Student: Which surface of the target, a DUF5071 domain-containing protein from Paenibacillus, does this nanobody cover?

Tutor: It covers a patch of helices and neighbouring loops near the start of the chain, where charged and hydrophobic side chains mix. Every structure and outcome we discuss is computed, not measured.

Student: The target sequence is: MNLRGYLPKDKMDLEGVAHLKTLSSNELIPLIPDLIEWLQDINWPVASELSKLLMPMEDELIPHIKEIVNSNDSQWKYCILSNLVRNFTTRNKVRLKDELMRLSNNPNNEDIKEEIDNLAKEILNSMD

The starting nanobody is: QVQLQESGGGLVQAGSSLRLACAATGSTSSIGNMGWYRQAPGKQRGMVAIIGRLGAKQYADSVKGRFTISRDNAKNTVYLQMNSLKPEDTATYYCHARGYDLGGSSGSAYEYWGQGTQVTVSS

Backbone model:
Amino acid sequence: MNLRGYLPKDKMDLEGVAHLKTLSSNELIPLIPDLIEWLQDINWPVASELSKLLMPMEDELIPHIKEIVNSNDSQWKYCILSNLVRNFTTRNKVRLKDELMRLSNNPNNEDIKEEIDNLAKEILNSMD
Amino acid sequence: QVQLQESGGGLVQAGSSLRLACAATGSTSSIGNMGWYRQAPGKQRGMVAIIGRLGAKQYADSVKGRFTISRDNAKNTVYLQMNSLKPEDTATYYCHARGYDLGGSSGSAYEYWGQGTQVTVSS
């Protein structure tokens, strides 16, 4: 089923996000790679609503999150960690433990500027 | 402003392999996700595989373990390696790319499609 017409057209397209809420999890899964592109900046109007939409799909998000947190895009990391991973189950936080420890212990300068190290430590502490 | 050109389709027997390629030209620096979709006669176009610019991959359940998507950034080309082909894989395969103009005030996204390449798998 081709559901690409449901994808947000721009970072302001809250009506598009409302349309996505009518889709089932099975219908959303093939859209996940495109939906997470809208989480590159926590300040984009669509980012908060899309994060809420994606929260039930923790398992499907993990592979994409691993690639993002291993990248050099600290704003994307911040949005993903703050809006999604922080709210994950402990089981799924544990699946990201190696990545969280690296971000906490070996942040680059842009990660420190965006407080990625502090956020990773917060998430690690929540696992205990 | 992105053009996509598929190649590598054909007629093969079940159990065979094919490798599709899709070359992107034009404003390729704006491309985020690329992928492959397919459409059999009388069916809706469906996702086969998507690869992100960071390398994350996602597959339709029906092709997992048989198909592999890869991306060569130097050639702006995405590939689909199709192994253990089945008659139900018969379809027109379309290359797809989603481009972004995120530096602008609106932060818009755009869809690009190739013309399609036919894959036919006989029993």

Numbering runs sequentially along each chain, without an antibody scheme. What does asparagine in place of Arg98, in the binder's CDR3, do?

Tutor: Arg98 rests against the target's Leu7 and Asp34 and hydrogen-bonds to its Pro8 backbone, close to the like charge of its Arg4. The mutant comes out behind the start in the prediction. Asparagine hydrogen-bonds to Arg4 and Asp34, but the packing goes, as does a backbone bond from the binder's Gly107 to the target's Lys11. Relieving the repulsion apparently does not repay those losses.

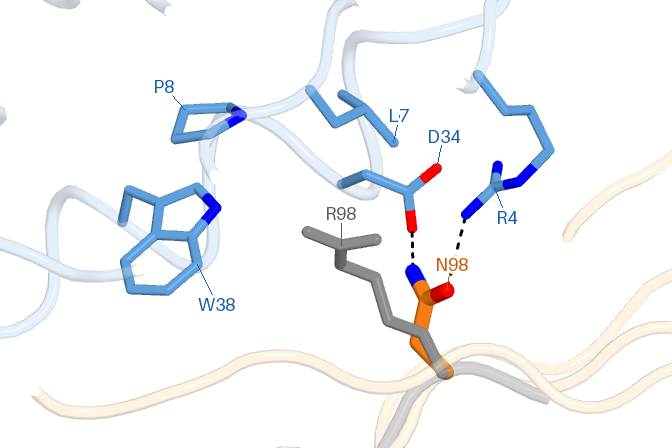
Asparagine in place of Arg98 near Arg4, Leu7 and Asp34, with the old side chain gray, the new one orange and target residues blue. The close-ups each come from a single predicted structure, whose polar contacts are dashed; the text follows the consensus of the predictions, so the two can differ.

Student: And proline in place of Glu111, also in CDR3?

Tutor: Glu111 forms a salt bridge with the target's Arg4. The prediction puts this mutant far behind, and no reliable pose emerges. Proline removes the charge and constrains the backbone, and either could be responsible.

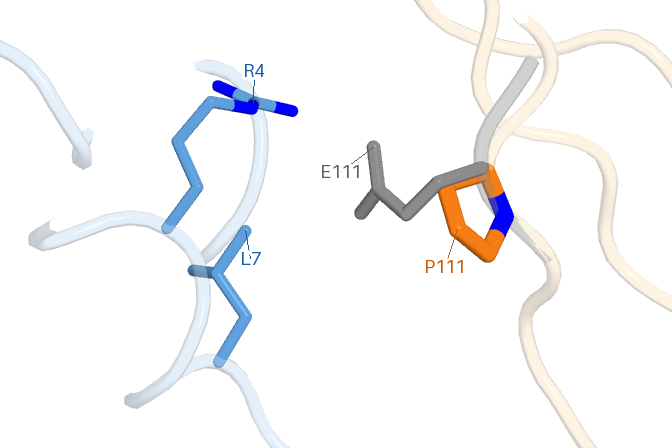
Proline in place of Glu111, near the target's Arg4 and Leu7.

Student: What about phenylalanine in place of Leu54, in CDR2?

Tutor: Leu54 lies against the target's Glu67, Ile68, Ser71 and Trp76. The mutant comes out about level. The ring touches the same residues, so this patch seems to accept a larger hydrophobic group without rewarding it.

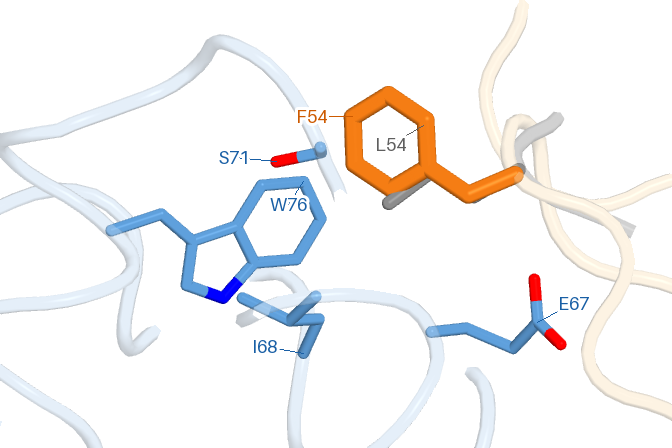
Phenylalanine in place of Leu54, beside the target's Glu67, Ile68, Ser71 and Trp76.

Student: Threonine in place of Ser108, in CDR3?

Tutor: Ser108 only grazes the target's Lys9, Asp10 and Trp38. Again the prediction is essentially unchanged. Threonine just brushes Lys9 and Asp10, and its extra methyl probably finds little to rest on.

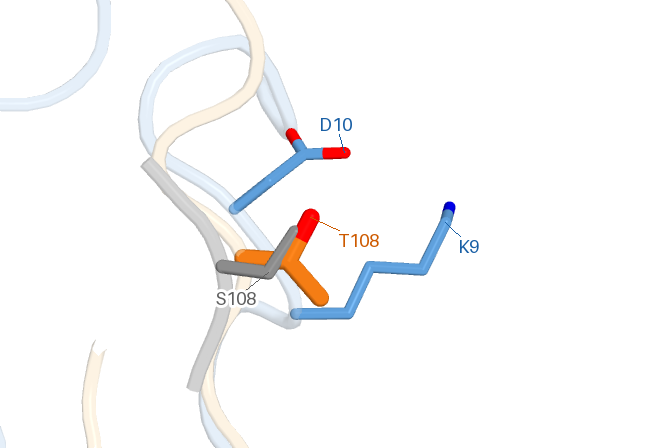
Threonine in place of Ser108, near the target's Lys9 and Asp10.

Student: How does serine in place of Asn33, in CDR1, fare?

Tutor: The binder's Asn33 sits against the target's Pro33 and hydrogen-bonds to that residue's backbone and to Asp34. This mutant comes out far ahead and becomes the running best. Serine keeps only the Asp34 bond. Elsewhere, the binder's Glu111 gains packing against the target's Arg4, while CDR2 gives up contacts with the target's Ile29 and Glu67. A smaller polar group may let the surfaces settle together, though the contacts alone do not explain so large a gain.

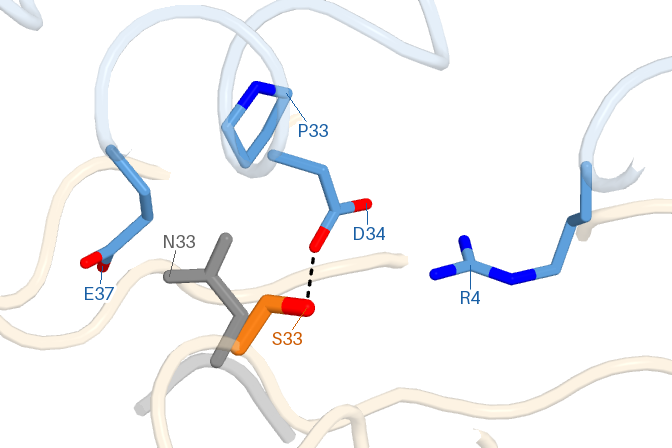
Serine in place of Asn33, with the target's Pro33, Asp34 and Glu37.

Student: With Ser33 kept, what about phenylalanine in place of Tyr100, in CDR3?

Tutor: Tyr100 leans on the target's Glu37 and Trp38. The mutant falls behind the running best. Phenylalanine touches both as before, so the contacts do not show why losing the hydroxyl costs anything here.

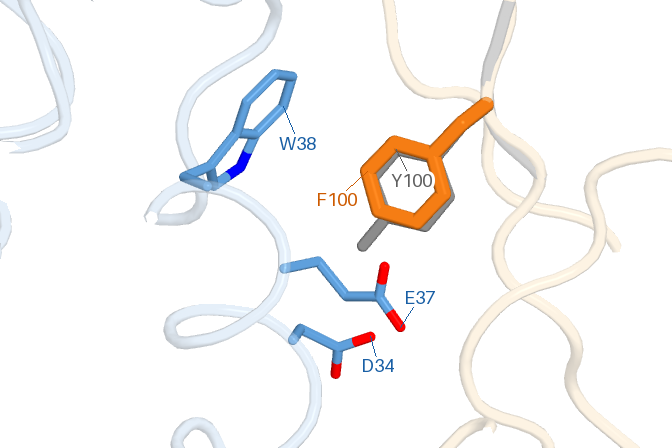
Phenylalanine in place of Tyr100, beside the target's Asp34, Glu37 and Trp38.

Student: And isoleucine in place of Arg98?

Tutor: Arg98 still meets the target's Leu7, Asp34 and Pro8 backbone, near its Arg4. This one comes out far behind. Isoleucine hardly reaches Arg4, Leu7 or Asp34, and the binder's framework Trp113 leaves Arg4. In this setting, a shorter side chain seems unable to span the gap.

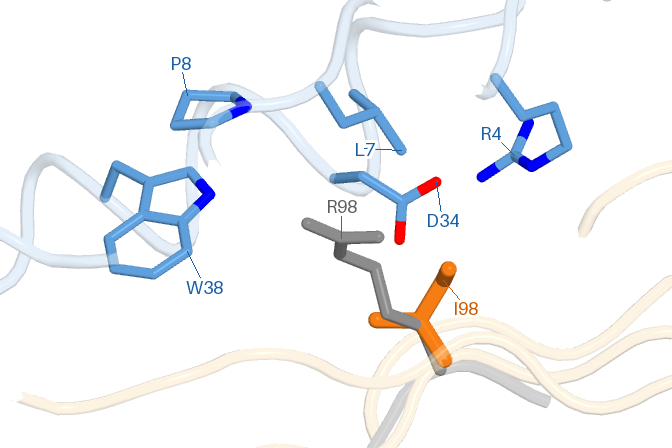
Isoleucine in place of Arg98, near the target's Arg4, Leu7, Pro8 and Asp34.

Student: Suppose we combine threonine in place of Gln58, isoleucine in place of Arg98 and phenylalanine in place of Tyr100?

Tutor: Gln58, in CDR2, touches the target's Ile29 and hydrogen-bonds to its His64, while Arg98 and Tyr100 have the contacts just described. Together the substitutions come out ahead, and all are carried forward. Thr58 makes scant contact, but Ile98 now packs against the target's Leu7 and Asp34, and Phe100 adds Asp34 to Glu37 and Trp38. The binder's framework Tyr37 moves from the target's Arg4 to its Met1 and Leu3. Ile98 and Phe100 each lose ground alone, so the gain probably reflects a joint repacking, and no single substitution can take the credit.

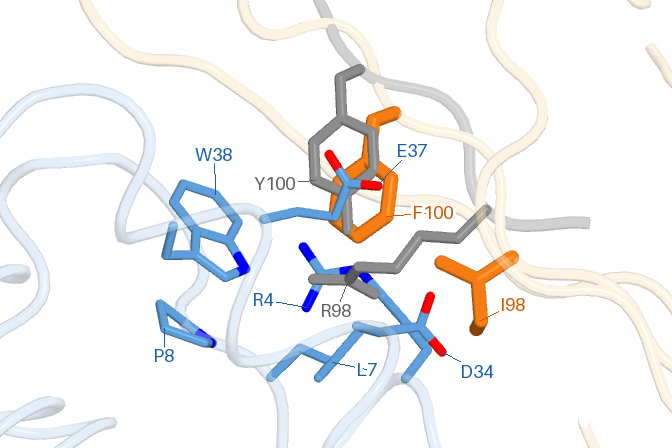
Isoleucine in place of Arg98 and phenylalanine in place of Tyr100, with the target's Leu7, Asp34, Glu37 and Trp38.

Student: What happens with leucine in place of Gly52, in CDR2?

Tutor: Gly52 is only just in touch with the target's Pro33. The mutant lands far behind, without a dependable pose. There may be no room for a leucine so close to that helix, or the loop may need glycine's flexibility.

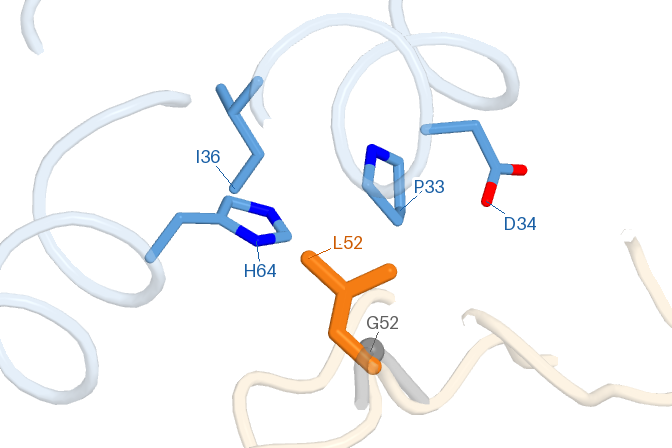
Leucine in place of Gly52, overlaid on the earlier design's pose near the target's Pro33, Asp34, Ile36 and His64.

Student: How about valine in place of Leu54, glutamate in place of Gly55 and glutamate in place of Phe100?

Tutor: Leu54 now covers the target's Glu67, Ile68 and Trp76, neighbouring Gly55 skims Glu67, and Phe100 lies on the target's Asp34, Glu37 and Trp38. The prediction places the combination far behind. Val54 loses Ile68, Glu55 scarcely meets Glu67, and Glu100 trades the ring's packing for a like charge beside Glu37. Adding acids to an acidic surface is a likely cause, but the effects cannot be separated.

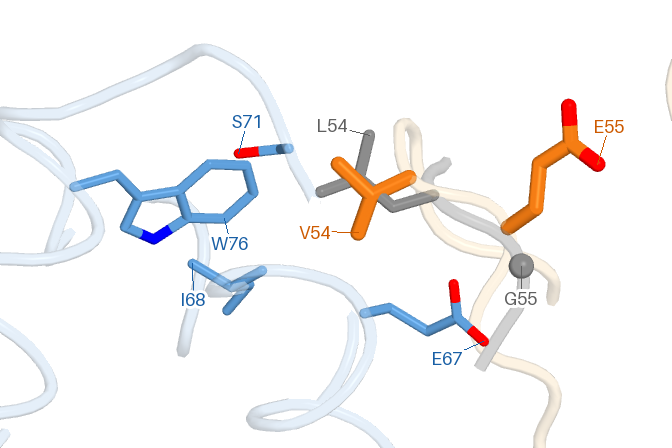
Valine in place of Leu54 and glutamate in place of Gly55, near the target's Glu67, Ile68 and Trp76.

Student: Lysine in place of Arg53, in CDR2?

Tutor: Arg53 makes a salt bridge with the target's Glu37 and lies against its Trp76. Although the charge is kept, the mutant comes out far behind. Lysine barely reaches Glu37 and leaves Trp76, and the binder's framework Tyr37 and Arg45 let go of the target's Met1. Arginine's longer reach and flat guanidinium group probably let it serve both acid and ring.

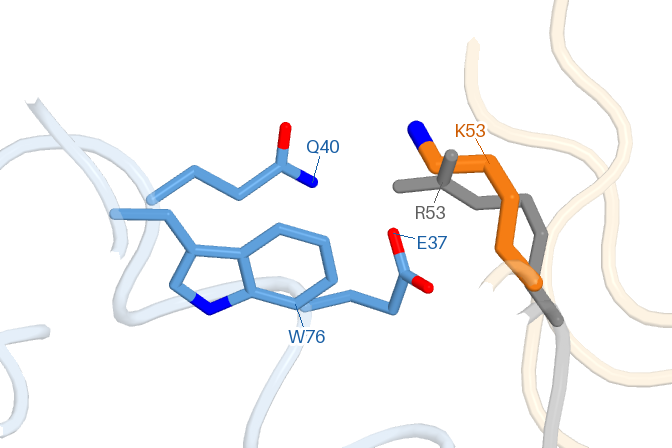
Lysine in place of Arg53, with the target's Glu37, Gln40 and Trp76.

Student: And proline in place of Leu102, in CDR3?

Tutor: Leu102 nestles against the target's Glu37, Trp38 and Trp44, and its backbone hydrogen-bonds to the target's Lys11. This mutant also ends up far behind. Proline retains only Trp38, and framework contacts with the target's Met1 and Leu3 disappear. Its short, rigid ring likely fills the site poorly and reshapes the loop.

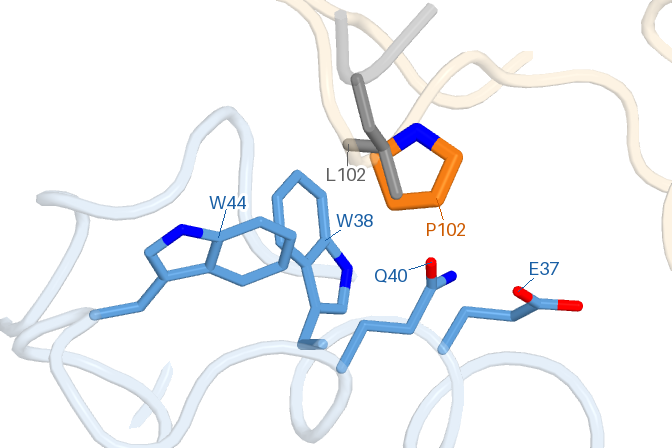
Proline in place of Leu102, near the target's Glu37, Trp38 and Trp44.

Student: What about isoleucine in place of Leu102?

Tutor: It replaces the same leucine against the same tryptophans, and it too comes out far behind. Isoleucine holds no lasting contact with the target, and the binder's His96 loses the target's Leu3. Branching next to the backbone may disturb the loop, suggesting that shape matters as well as hydrophobicity.

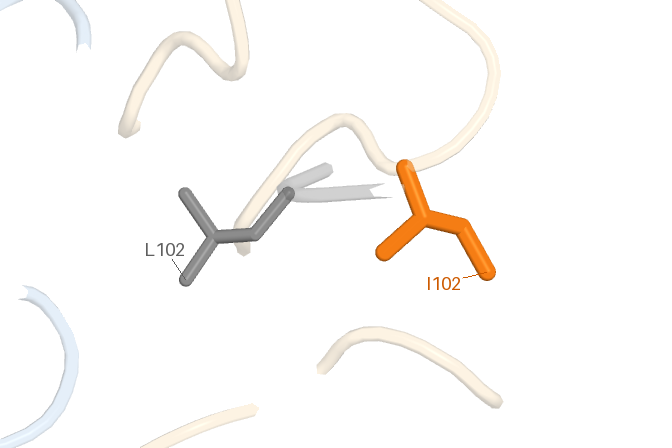
Isoleucine in place of Leu102, with the old binder overlaid on the new pose and no target residue near enough to draw.

Student: Leucine in place of Ser106, further along CDR3?

Tutor: Ser106 touches the target through a backbone-to-backbone hydrogen bond with Lys11. The mutant comes out ahead and takes over as the running best. Leucine keeps that bond and adds packing against the target's Asp10, so it probably covers more surface without upsetting the loop.

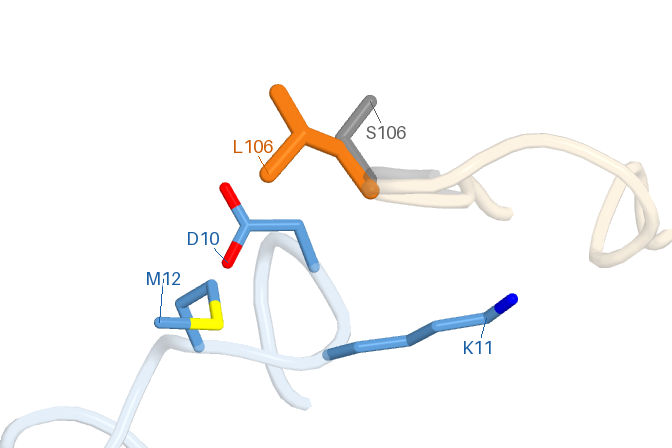
Leucine in place of Ser106, beside the target's Asp10, Lys11 and Met12.

Student: With Leu106 kept, how does isoleucine in place of Phe100 do?

Tutor: Phe100 spans the target's Asp34, Glu37 and Trp38. In the prediction this mutant drops behind. Isoleucine keeps the acids but misses Trp38, and the binder's Ala109 loses a backbone bond to the target's Arg4. Reaching the tryptophan seems to take a broad ring.

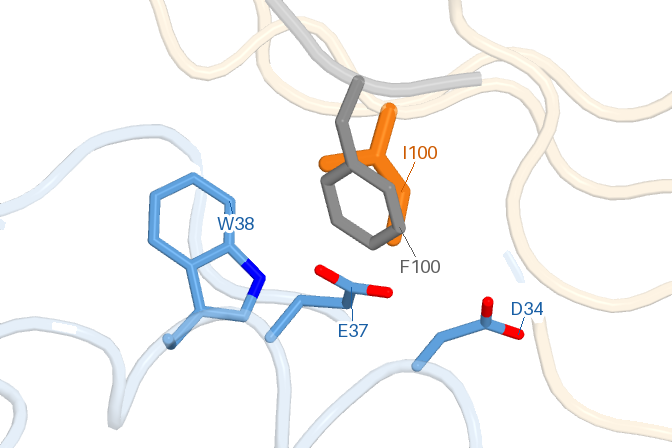
Isoleucine in place of Phe100, with the target's Asp34, Glu37 and Trp38.

Student: And aspartate in place of Glu111?

Tutor: In the running best, Glu111 lies along the target's Asn2, Leu3 and Arg4, hydrogen-bonding to the backbone of Leu3 and Arg4. The mutant comes out far behind. Aspartate forms a salt bridge with Arg4 instead, and the framework loses the target's Met1 and Leu3. Glutamate's extra length apparently holds the target's N-terminus in a way that charge alone cannot.

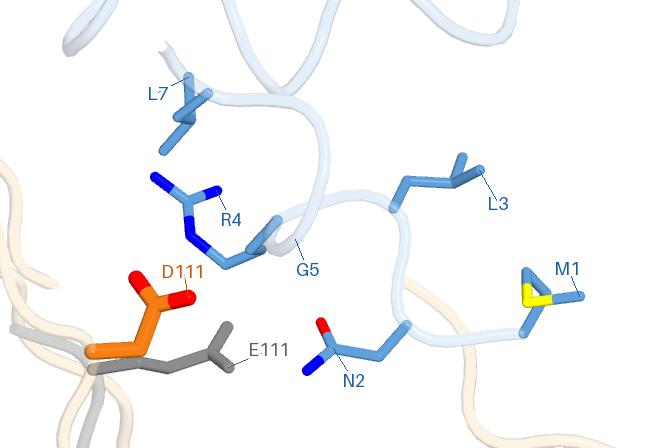
Aspartate in place of Glu111, near the target's Met1, Asn2, Leu3 and Arg4.

Student: What does leucine in place of Gly107, in CDR3, do?

Tutor: Gly107 lightly brushes the target's Lys9, Asp10 and Lys11. The prediction leaves this mutant far behind. The new leucine reaches the target's Trp38, but the binder's Leu102 loses Trp38, Glu37 and its bond to Lys11. The added bulk seems to displace a more useful neighbour.

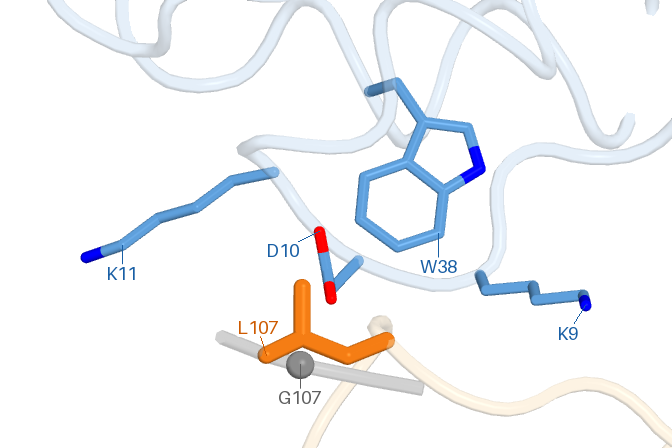
Leucine in place of Gly107, near the target's Lys9, Asp10, Lys11 and Trp38.

Student: And histidine in place of Arg53, tyrosine in place of Leu102 and isoleucine in place of Leu106?

Tutor: Arg53 holds the target's Glu37 and Trp76, Leu102 its Lys11, Glu37, Trp38 and Trp44, and Leu106 its Asp10 and Lys11. The combination comes out far behind. His53 hydrogen-bonds to Glu37, Tyr102 to Glu37 and Gln40, and Ile106 keeps only Asp10. The new hydrogen bonds probably cannot replace the salt bridge, tryptophan packing and Lys11 bonds, though no one substitution can be blamed.

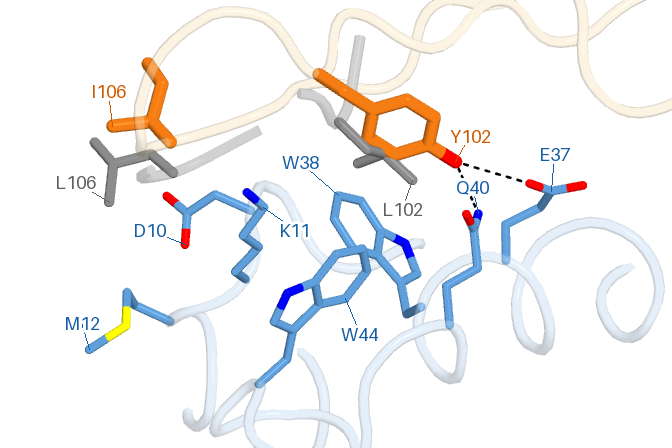
Tyrosine in place of Leu102 and isoleucine in place of Leu106, with the target's Asp10, Lys11, Glu37, Trp38, Gln40 and Trp44.

Student: Which design is best overall?

Tutor: The one carrying Ser33, Thr58, Ile98, Phe100 and Leu106 comes out far ahead of the start, with a confidently predicted interface. Its sequence is: QVQLQESGGGLVQAGSSLRLACAATGSTSSIGSMGWYRQAPGKQRGMVAIIGRLGAKTYADSVKGRFTISRDNAKNTVYLQMNSLKPEDTATYYCHAIGFDLGGSLGSAYEYWGQGTQVTVSS

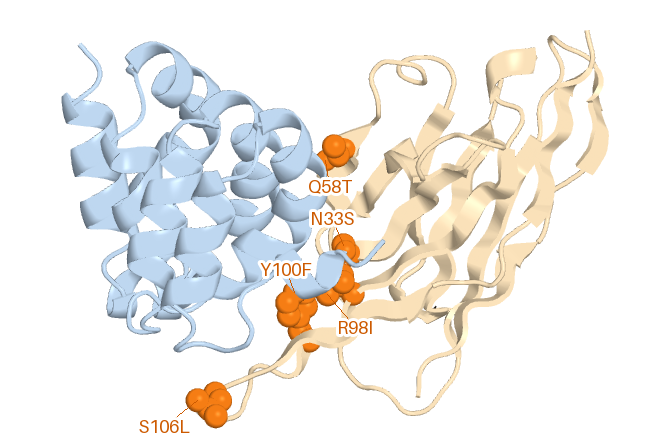
The whole final complex, with the target pale blue, the binder pale orange and side chains that differ from the start as orange spheres.

Student: So what does this target want from a binder?

Tutor: Around the target's Asp34, Glu37 and Trp38, the predictions favor a small polar serine at binder position 33, arginine at 53, an aromatic ring at 100 and leucine at 102. Isoleucine at 98 is favored only alongside Thr58 and Phe100. Leucine or phenylalanine at 54 suits the target's Ile68 and Trp76, and leucine at 106 suits its Asp10. Glutamate at 111 holds the target's N-terminus, helped by framework Tyr37, Arg45 and Trp113.

The predictions argue against bulk at the binder's Gly52 and Gly107, proline at 102 or 111, and probably extra acids facing the target's acidic helices. They also warn against look-alike swaps at the anchors: lysine at 53, isoleucine at 102 and aspartate at 111.